# Minibinder design against a DUF6705 domain-containing protein from the Chryseobacterium group

Target sequence: MRNIFNILGIIVVFSCKAQQTFSLNTSDYDAPNNSYFKDINNELDNYVGNWDSNFQNKIIRLSIFKEIKRPYKAWGKDFFQDILIVKFEIKDLSGNVIQSTLNNSYALNENVRNIIMSAAINLNGNNEINLVYAGGNCSVGKGEITFKKINNTEFYWSYYPGTSTRDDINCPPNLDYNIYLPETENLVFTKQ

Starting minibinder: MESKERDIATARVLKAGENSLTLKVNVLLLDPDAAVQTVEIPWPKKAGKSPFINEPVEDGDLLALTVYRYPDGSLEVDAESMRFFRR

In silico complex, binder last:
């Protein structure tokens, strides 16, 4: 009498999902969890450094840093991206500091007041960096910034503050609610 | 006066209906850990516009827009702020 034994092979499928890497101009909406949006062509590098401009009798300095593989969340997923972090200093013509973020830390989970950080690159196929300004007190001035390279020593700045609603209950009247960043289009910043 | 926080968001158009948009909204800066919310806003398919949109909004479009978040966690979309964010 032949014994029939069924050999049920247990196939242990190890699903090891490697981190997928995409260019910065790739939409993150459909990307797998844990994807990395990389500055493959070093387009952010064009803006790294210290830059100066003048606007309405104010001296504006930007200190721009590239951060590699910064964690972020979108669409209920965890991602990484290369970004620019922009710090700024605004002085009057006498050299008095009106506003400065040069000494701010923007480490993960810290206060984002007055942060400027890149959010997208080459929207609609143009050669620009799109950034978001978080705003100051009560998010005043929160809006969009674009950088567009002119040459190795100059770029265009454009800043579009959004409308904001402020009330006396949540926003004490004794704080500074001025927007000091240059609200204009195509302001030239020059490399120091 | 109702307390609310302003933010900039991206939104995917889940459905461009006859008189409304169904939007999946991803808030950028105030609370990046917040649950992604789905909202419906009035937007007539052929007549809806903002200062920045002069073309029909379609299923799958990615938009940038201003939102207001209320203390109960609900989102209000500022339709006048809407613009195409990515193609």
């Amino acid at each position: 009498m032949r014994n029939i034994f069924n050999i049920l092979g247990i196939i242990v499928v190890f699903s090891c999902k490697a981190q997928q890497t995409f260019s910065l101009n790739t939409s993150d909406y459909d990307a797998p969890n844990n994807s990395y949006f990389k500055d493959i062509n070093n387009e952010l590098d064009n803006y790294v450094g210290n830059w100066d401009s003048n606007f309405q009798n104010k001296i504006i300095r930007l200190s721009i840093f590239k951060e590699i593989k910064r964690p972020y969340k979108a669409w209920g997923k965890d991602f990484f991206q290369d970004i620019l972090i922009v710090k700024f200093e605004i002085k009057d013509l006498s050299g008095n500091v009106i506003q400065s973020t040069l000494n701010n830390s923007y480490a993960l989970n810290e206060n984002v007041r007055n942060i400027i950080m890149s959010a997208a690159i080459n929207l609609n196929g143009n050669n620009e960096i799109n950034l978001v300004y978080a705003g100051g007190n009560c998010s005043v001035g929160k809006g969009e910034i674009t950088f567009k390279k002119i040459n190795n020593t100059e770029f265009y700045w454009s800043y579009y503050p959004g409308t904001s609603t402020r009330d006396d209950i949540n926003c004490p009247p004794n704080l500074d609610y001025n927007i000091y960043l240059p609200e204009t289009e195509n302001l030239v910043f020059t490399k120091q | 006066m109702e307390s609310k926080e302003r933010d900039i968001a991206t939104a995917r158009v889940l459905k461009a209906g006859e008189n409304s948009l169904t939007l999946k909204v991803n808030v950028l800066l105030l609370d990046p850990d917040a649950a992604v919310q789905t909202v419906e806003i009035p937007w007539p398919k052929k007549a809806g516009k903002s200062p920045f949109i002069n073309e029909p909004v379609e299923d799958g479009d990615l938009l940038a827009l201003t939102v207001y978040r209320y203390p109960d966690g609900s989102l209000e979309v500022d339709a006048e702020s809407m613009r195409f964010f990515r193609r």

All structures and binding effects here are model predictions, and experiments might show otherwise.

## The central strands and the C-terminal tip

N26->F + V36->H is predicted to impair binding severely. In the starting design, our initial template, binder N26 (strand 2) and V36 (strand 3) both rest against target W75, and N26 hydrogen-bonds to its backbone. Phenylalanine's side chain cannot make that bond, and two new rings may crowd the site, but the mutant has no reliable pose to show this.

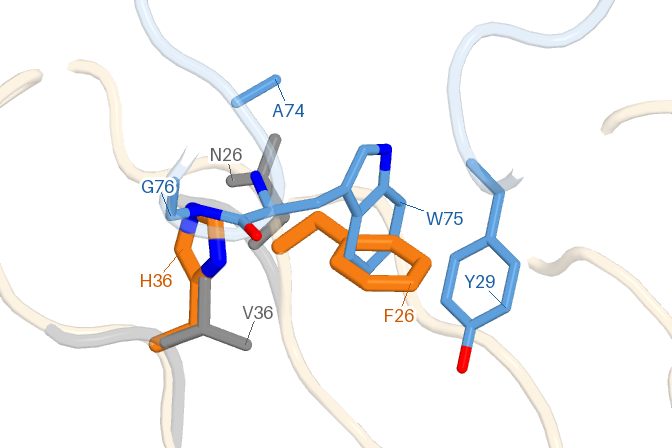
N26->F + V36->H, overlaid on the template's pose near target A74 and W75, with old side chains gray, new ones orange and target residues blue. In every panel, a dashed line is a polar contact in that particular model; some don't hold up in repeat predictions, and the text doesn't count them.

K24->M + R87->L is predicted to impair binding. It replaces two positive side chains, one on strand 2 touching target Y29 and one at the C-terminus touching target N124. The mutant cannot be placed with confidence, leaving the cause open.

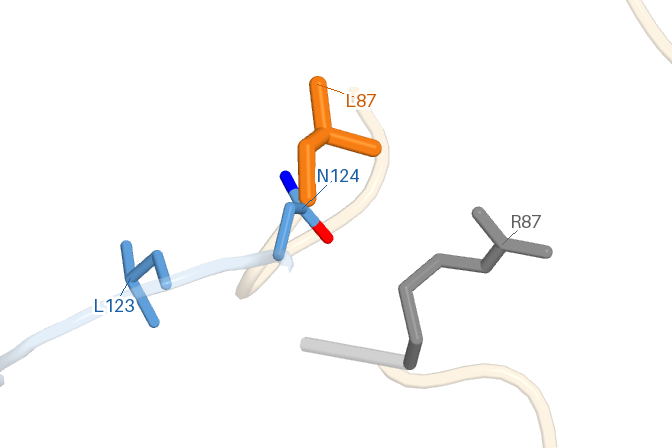
R87->L, overlaid on the template's pose beside target L123 and N124.

## Strand 1 and the loops

With D7->W + D33->E, the prediction is impaired binding. Tryptophan removes the strand 1 charge that pairs with target K142, while glutamate lengthens a loop residue touching target K73. The lost salt bridge may matter, though the mutant's pose is uncertain.

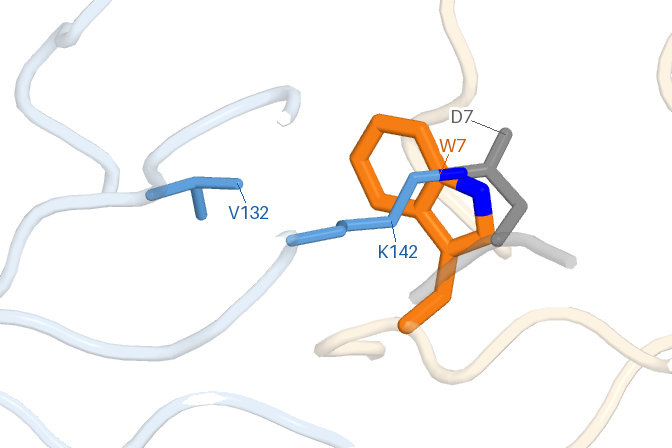
D7->W with target V132 and K142.

K4->Q + R6->Y is predicted to improve binding greatly and becomes the template. Binder K4 only grazes the target, whereas Q4 pairs backbone to backbone with target T165. Y6 gives up arginine's hydrogen bonds to the backbone of target K142 and T163, lying instead over target K142, G143 and G162 and bonding through its own backbone to S164. Glycines leave backbone exposed, which plausibly suits a flat ring. The pose also shifts, and binder E5 gains a salt bridge to target K142. Neither substitution can be credited alone.

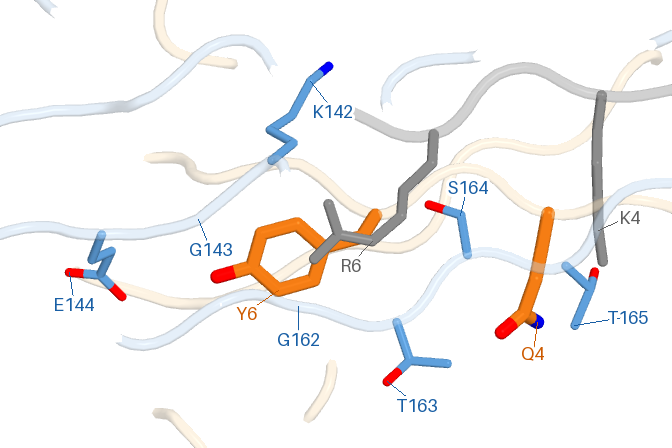
K4->Q + R6->Y with target K142, G143, G162, S164 and T165.

Y6->K + N26->Q is predicted to impair binding sharply. Binder Q26 keeps asparagine's contacts, so suspicion falls on K6, which touches target E144 and G162 but no longer covers K142 and G143. The backbone bond to target S164 and the backbone pairing with T165 also disappear.

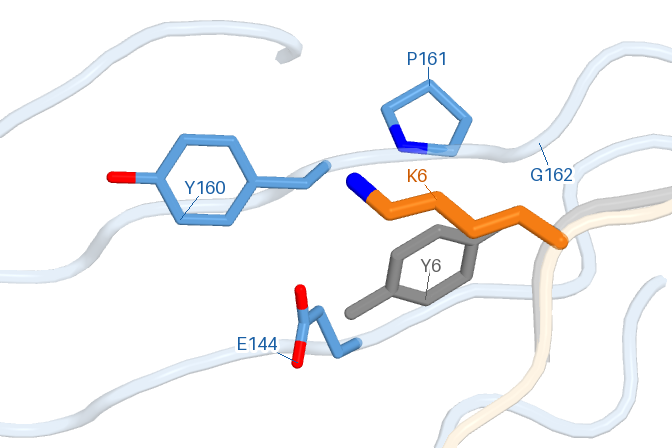
Y6->K near target E144 and G162, with the old binder overlaid on the new pose.

Binding is also predicted to be impaired by E5->D + Y6->F + N26->Q. Binder F6 preserves the ring's packing, perhaps why the loss is smaller than with lysine, but lacks the backbone bond to target S164. The shorter D5 reaches neither target S139 nor K142, while binder Q26 again keeps its contacts.

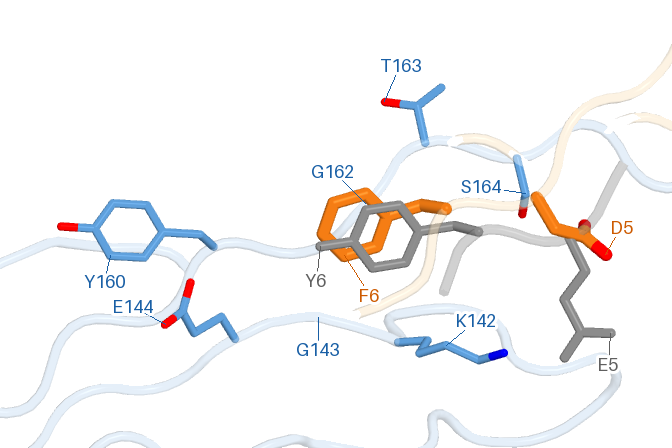
E5->D + Y6->F with target K142, G143, G162 and S164.

## The terminal loops and the strands

S3->L + R86->K is predicted to improve binding and is carried forward. Binder L3 rests on target R166, where serine makes only glancing contact nearby. At the other end, K86 leaves target N122 to lie along N25, T26 and S27, hydrogen-bonding to the backbone of target L24 and T26. Added nonpolar contact, an amine well suited to backbone carbonyls, or both could explain the gain.

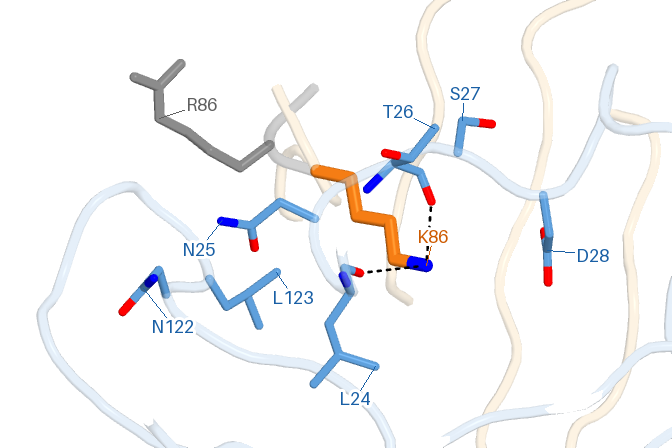
R86->K with target L24 through D28, N122 and L123.

E5->H + K86->F leaves predicted binding about unchanged, and the template stays. Binder H5 loses the links to target S139 and K142, while F86 still lies along target N25 through S27 without hydrogen bonds. Either these polar contacts are dispensable or the ring's packing compensates.

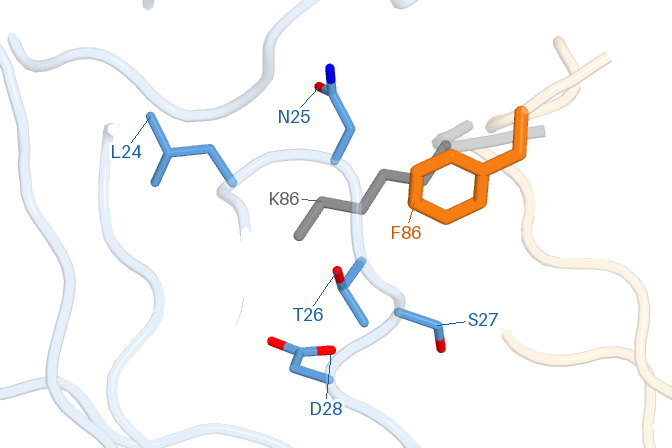
K86->F beside target L24 through D28.

E5->N + K24->R is predicted to impair binding heavily. Binder N5 loses the same contacts as histidine, and R24 touches target Y29 and W75 just as lysine does, so local contacts explain little. The cost may lie in the backbone hydrogen bonds lost from binder Q4 and Y6 to target T165 and S164.

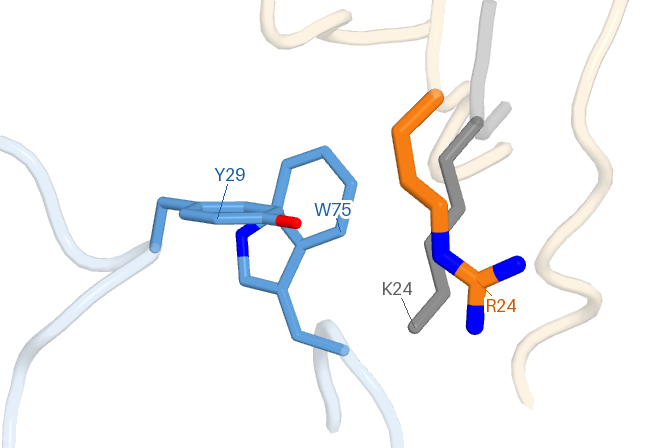
K24->R with target Y29 and W75.

For I8->W + K86->R, binding is predicted to be greatly impaired. On strand 1, I8 fits against target V132, G143 and E144; tryptophan leaves G143 and extends to A119 and L123. Its bulk may displace the strand, since backbone bonds to target S164 and T165 vanish. Binder R86 also loses lysine's hold on target L24 through S27.

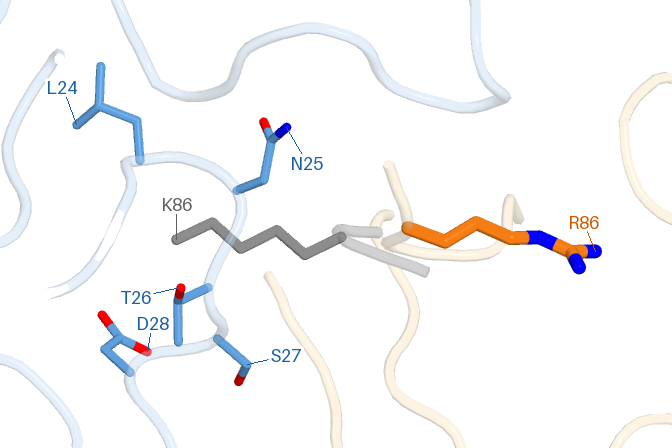
K86->R with target L24 through D28.

L3->K + I8->T + F84->Y is predicted to impair binding strongly. Binder K3 loses the packing on target R166, possibly through charge repulsion, and T8 trades nonpolar packing for a hydrogen bond to target E144. Backbone bonds to target S164 and T165 are again lost. Binder loop position 84 hardly reaches the target with either ring.

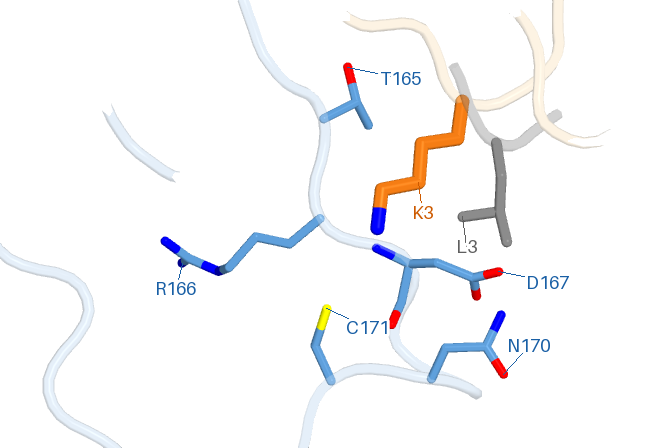
L3->K near target T165, R166 and D167.

D7->S + N26->P + K86->E makes no clear difference to predicted binding and is not kept. Gone are the D7 salt bridge to target K142, the N26 hydrogen bond to target W75 and the K86 contacts. The binder adopts a different pose, so these losses may not be harmless in the template's arrangement.

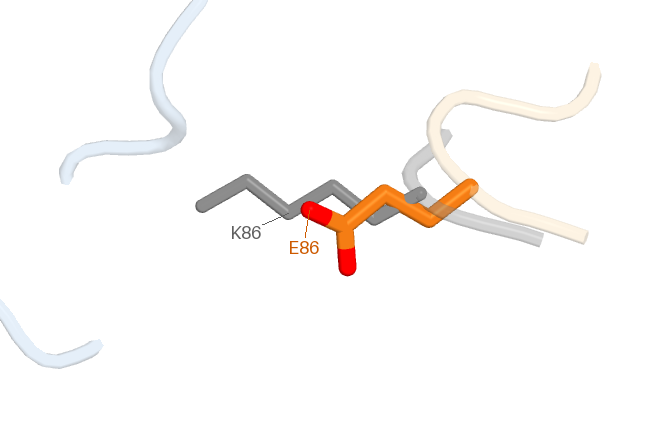
K86->E, with the old binder overlaid on the new pose and no target residue close enough to draw.

Y6->K + R83->E + F85->D is predicted to impair binding drastically. No dependable pose emerges, but the template suggests reasons. Besides removing the Y6 ring, the mutant turns the loop residue paired with target E144 into a like charge, and puts an acid where binder F85 meets nonpolar target A120 and L123.

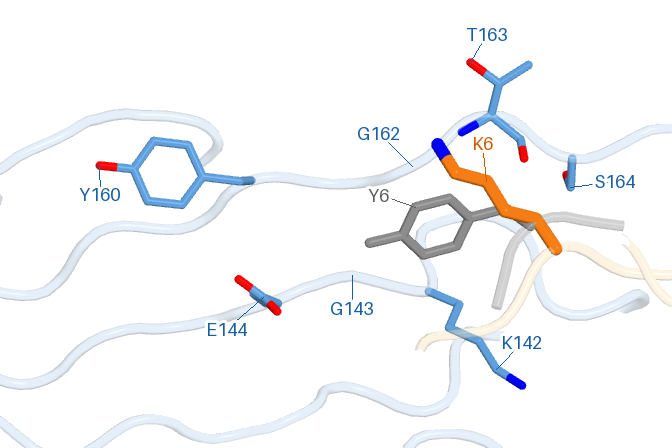
Y6->K with target K142, G143, G162 and S164.

## The surface around target Y29

K24->D + A34->T + L62->M is predicted to improve binding and becomes the template. Binder D24 drops lysine's contact with target W75 but gains a hydrogen bond to Y29, whose hydroxyl suits a carboxylate. On strand 4, M62 also settles on target Y29, whereas leucine touches S27 and W75. Elsewhere, binder Y6 adds a backbone bond to target K142. Binder loop residue 34 makes no lasting contact before or after, so the other two substitutions are the likelier contributors.

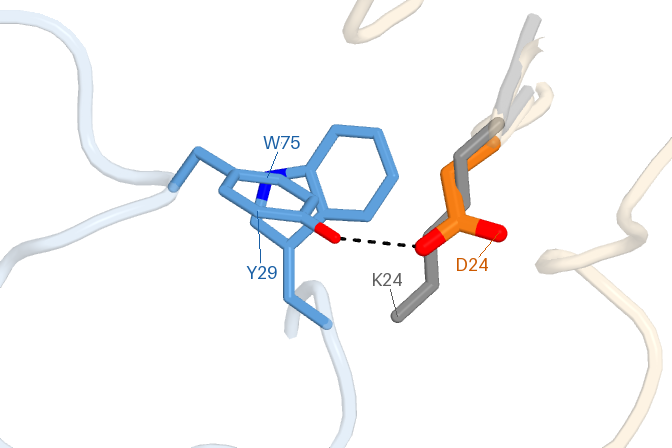
K24->D with target Y29 and W75.

## Both ends of the binder

L3->S + F85->R + K86->R is predicted to impair binding severely. Binder S3 exchanges packing along target T165 through D167 for a hydrogen bond to D167. R85 loses target A120, and R86 loses the bond to target L24. The pose shifts and backbone bonds to target S164 and T165 break, which regained contacts at target A74 and W75 apparently cannot offset.

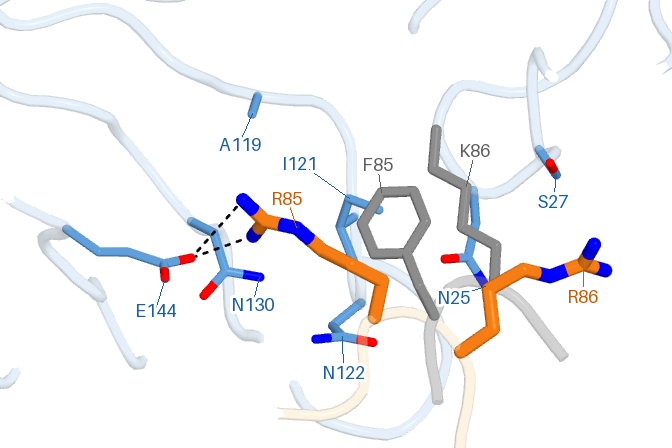
F85->R + K86->R with target N25, A119, I121 and N122.

## The whole interface

The best design carries S3->L + K4->Q + R6->Y + K24->D + A34->T + L62->M + R86->K. Its interface is confidently modelled, and the substitutions together are predicted to improve binding greatly over the start.

Final sequence: MELQEYDIATARVLKAGENSLTLDVNVLLLDPDTAVQTVEIPWPKKAGKSPFINEPVEDGDMLALTVYRYPDGSLEVDAESMRFFKR

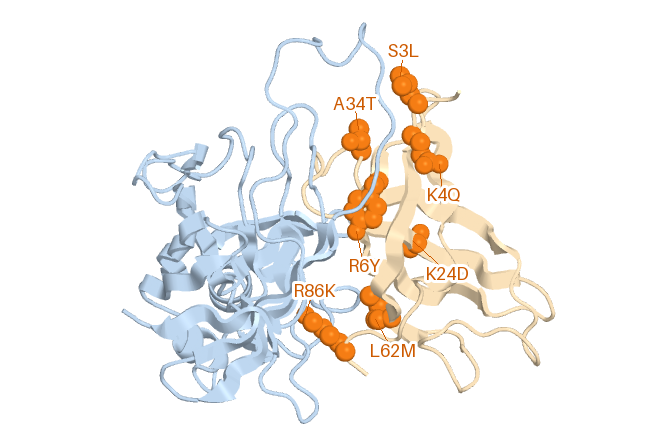
The final complex, with the target pale blue, the binder pale orange and the substituted side chains as orange spheres.

The predictions chiefly favor a binder whose N-terminal backbone bonds to target S164 and T165; every heavily impaired mutant with a reliable pose loses some of that bonding. The preferred side chains there are leucine at binder position 3, glutamine at 4, tyrosine at 6 over the target's glycines, and a medium-sized hydrophobe such as isoleucine at 8. Acids at 5 and 7 complement target K142, though each can be lost in some combinations.

Elsewhere, the predictions favor binder D24 and M62 together around target Y29, R83 opposite target E144, nonpolar F85 on target A120, and K86 by the backbone of target L24. They disfavor binders with lysine at 6, tryptophan or threonine at 8, rings at both 26 and 36, a charge at 85 or arginine at 86, although each of these cautions comes from combined substitutions.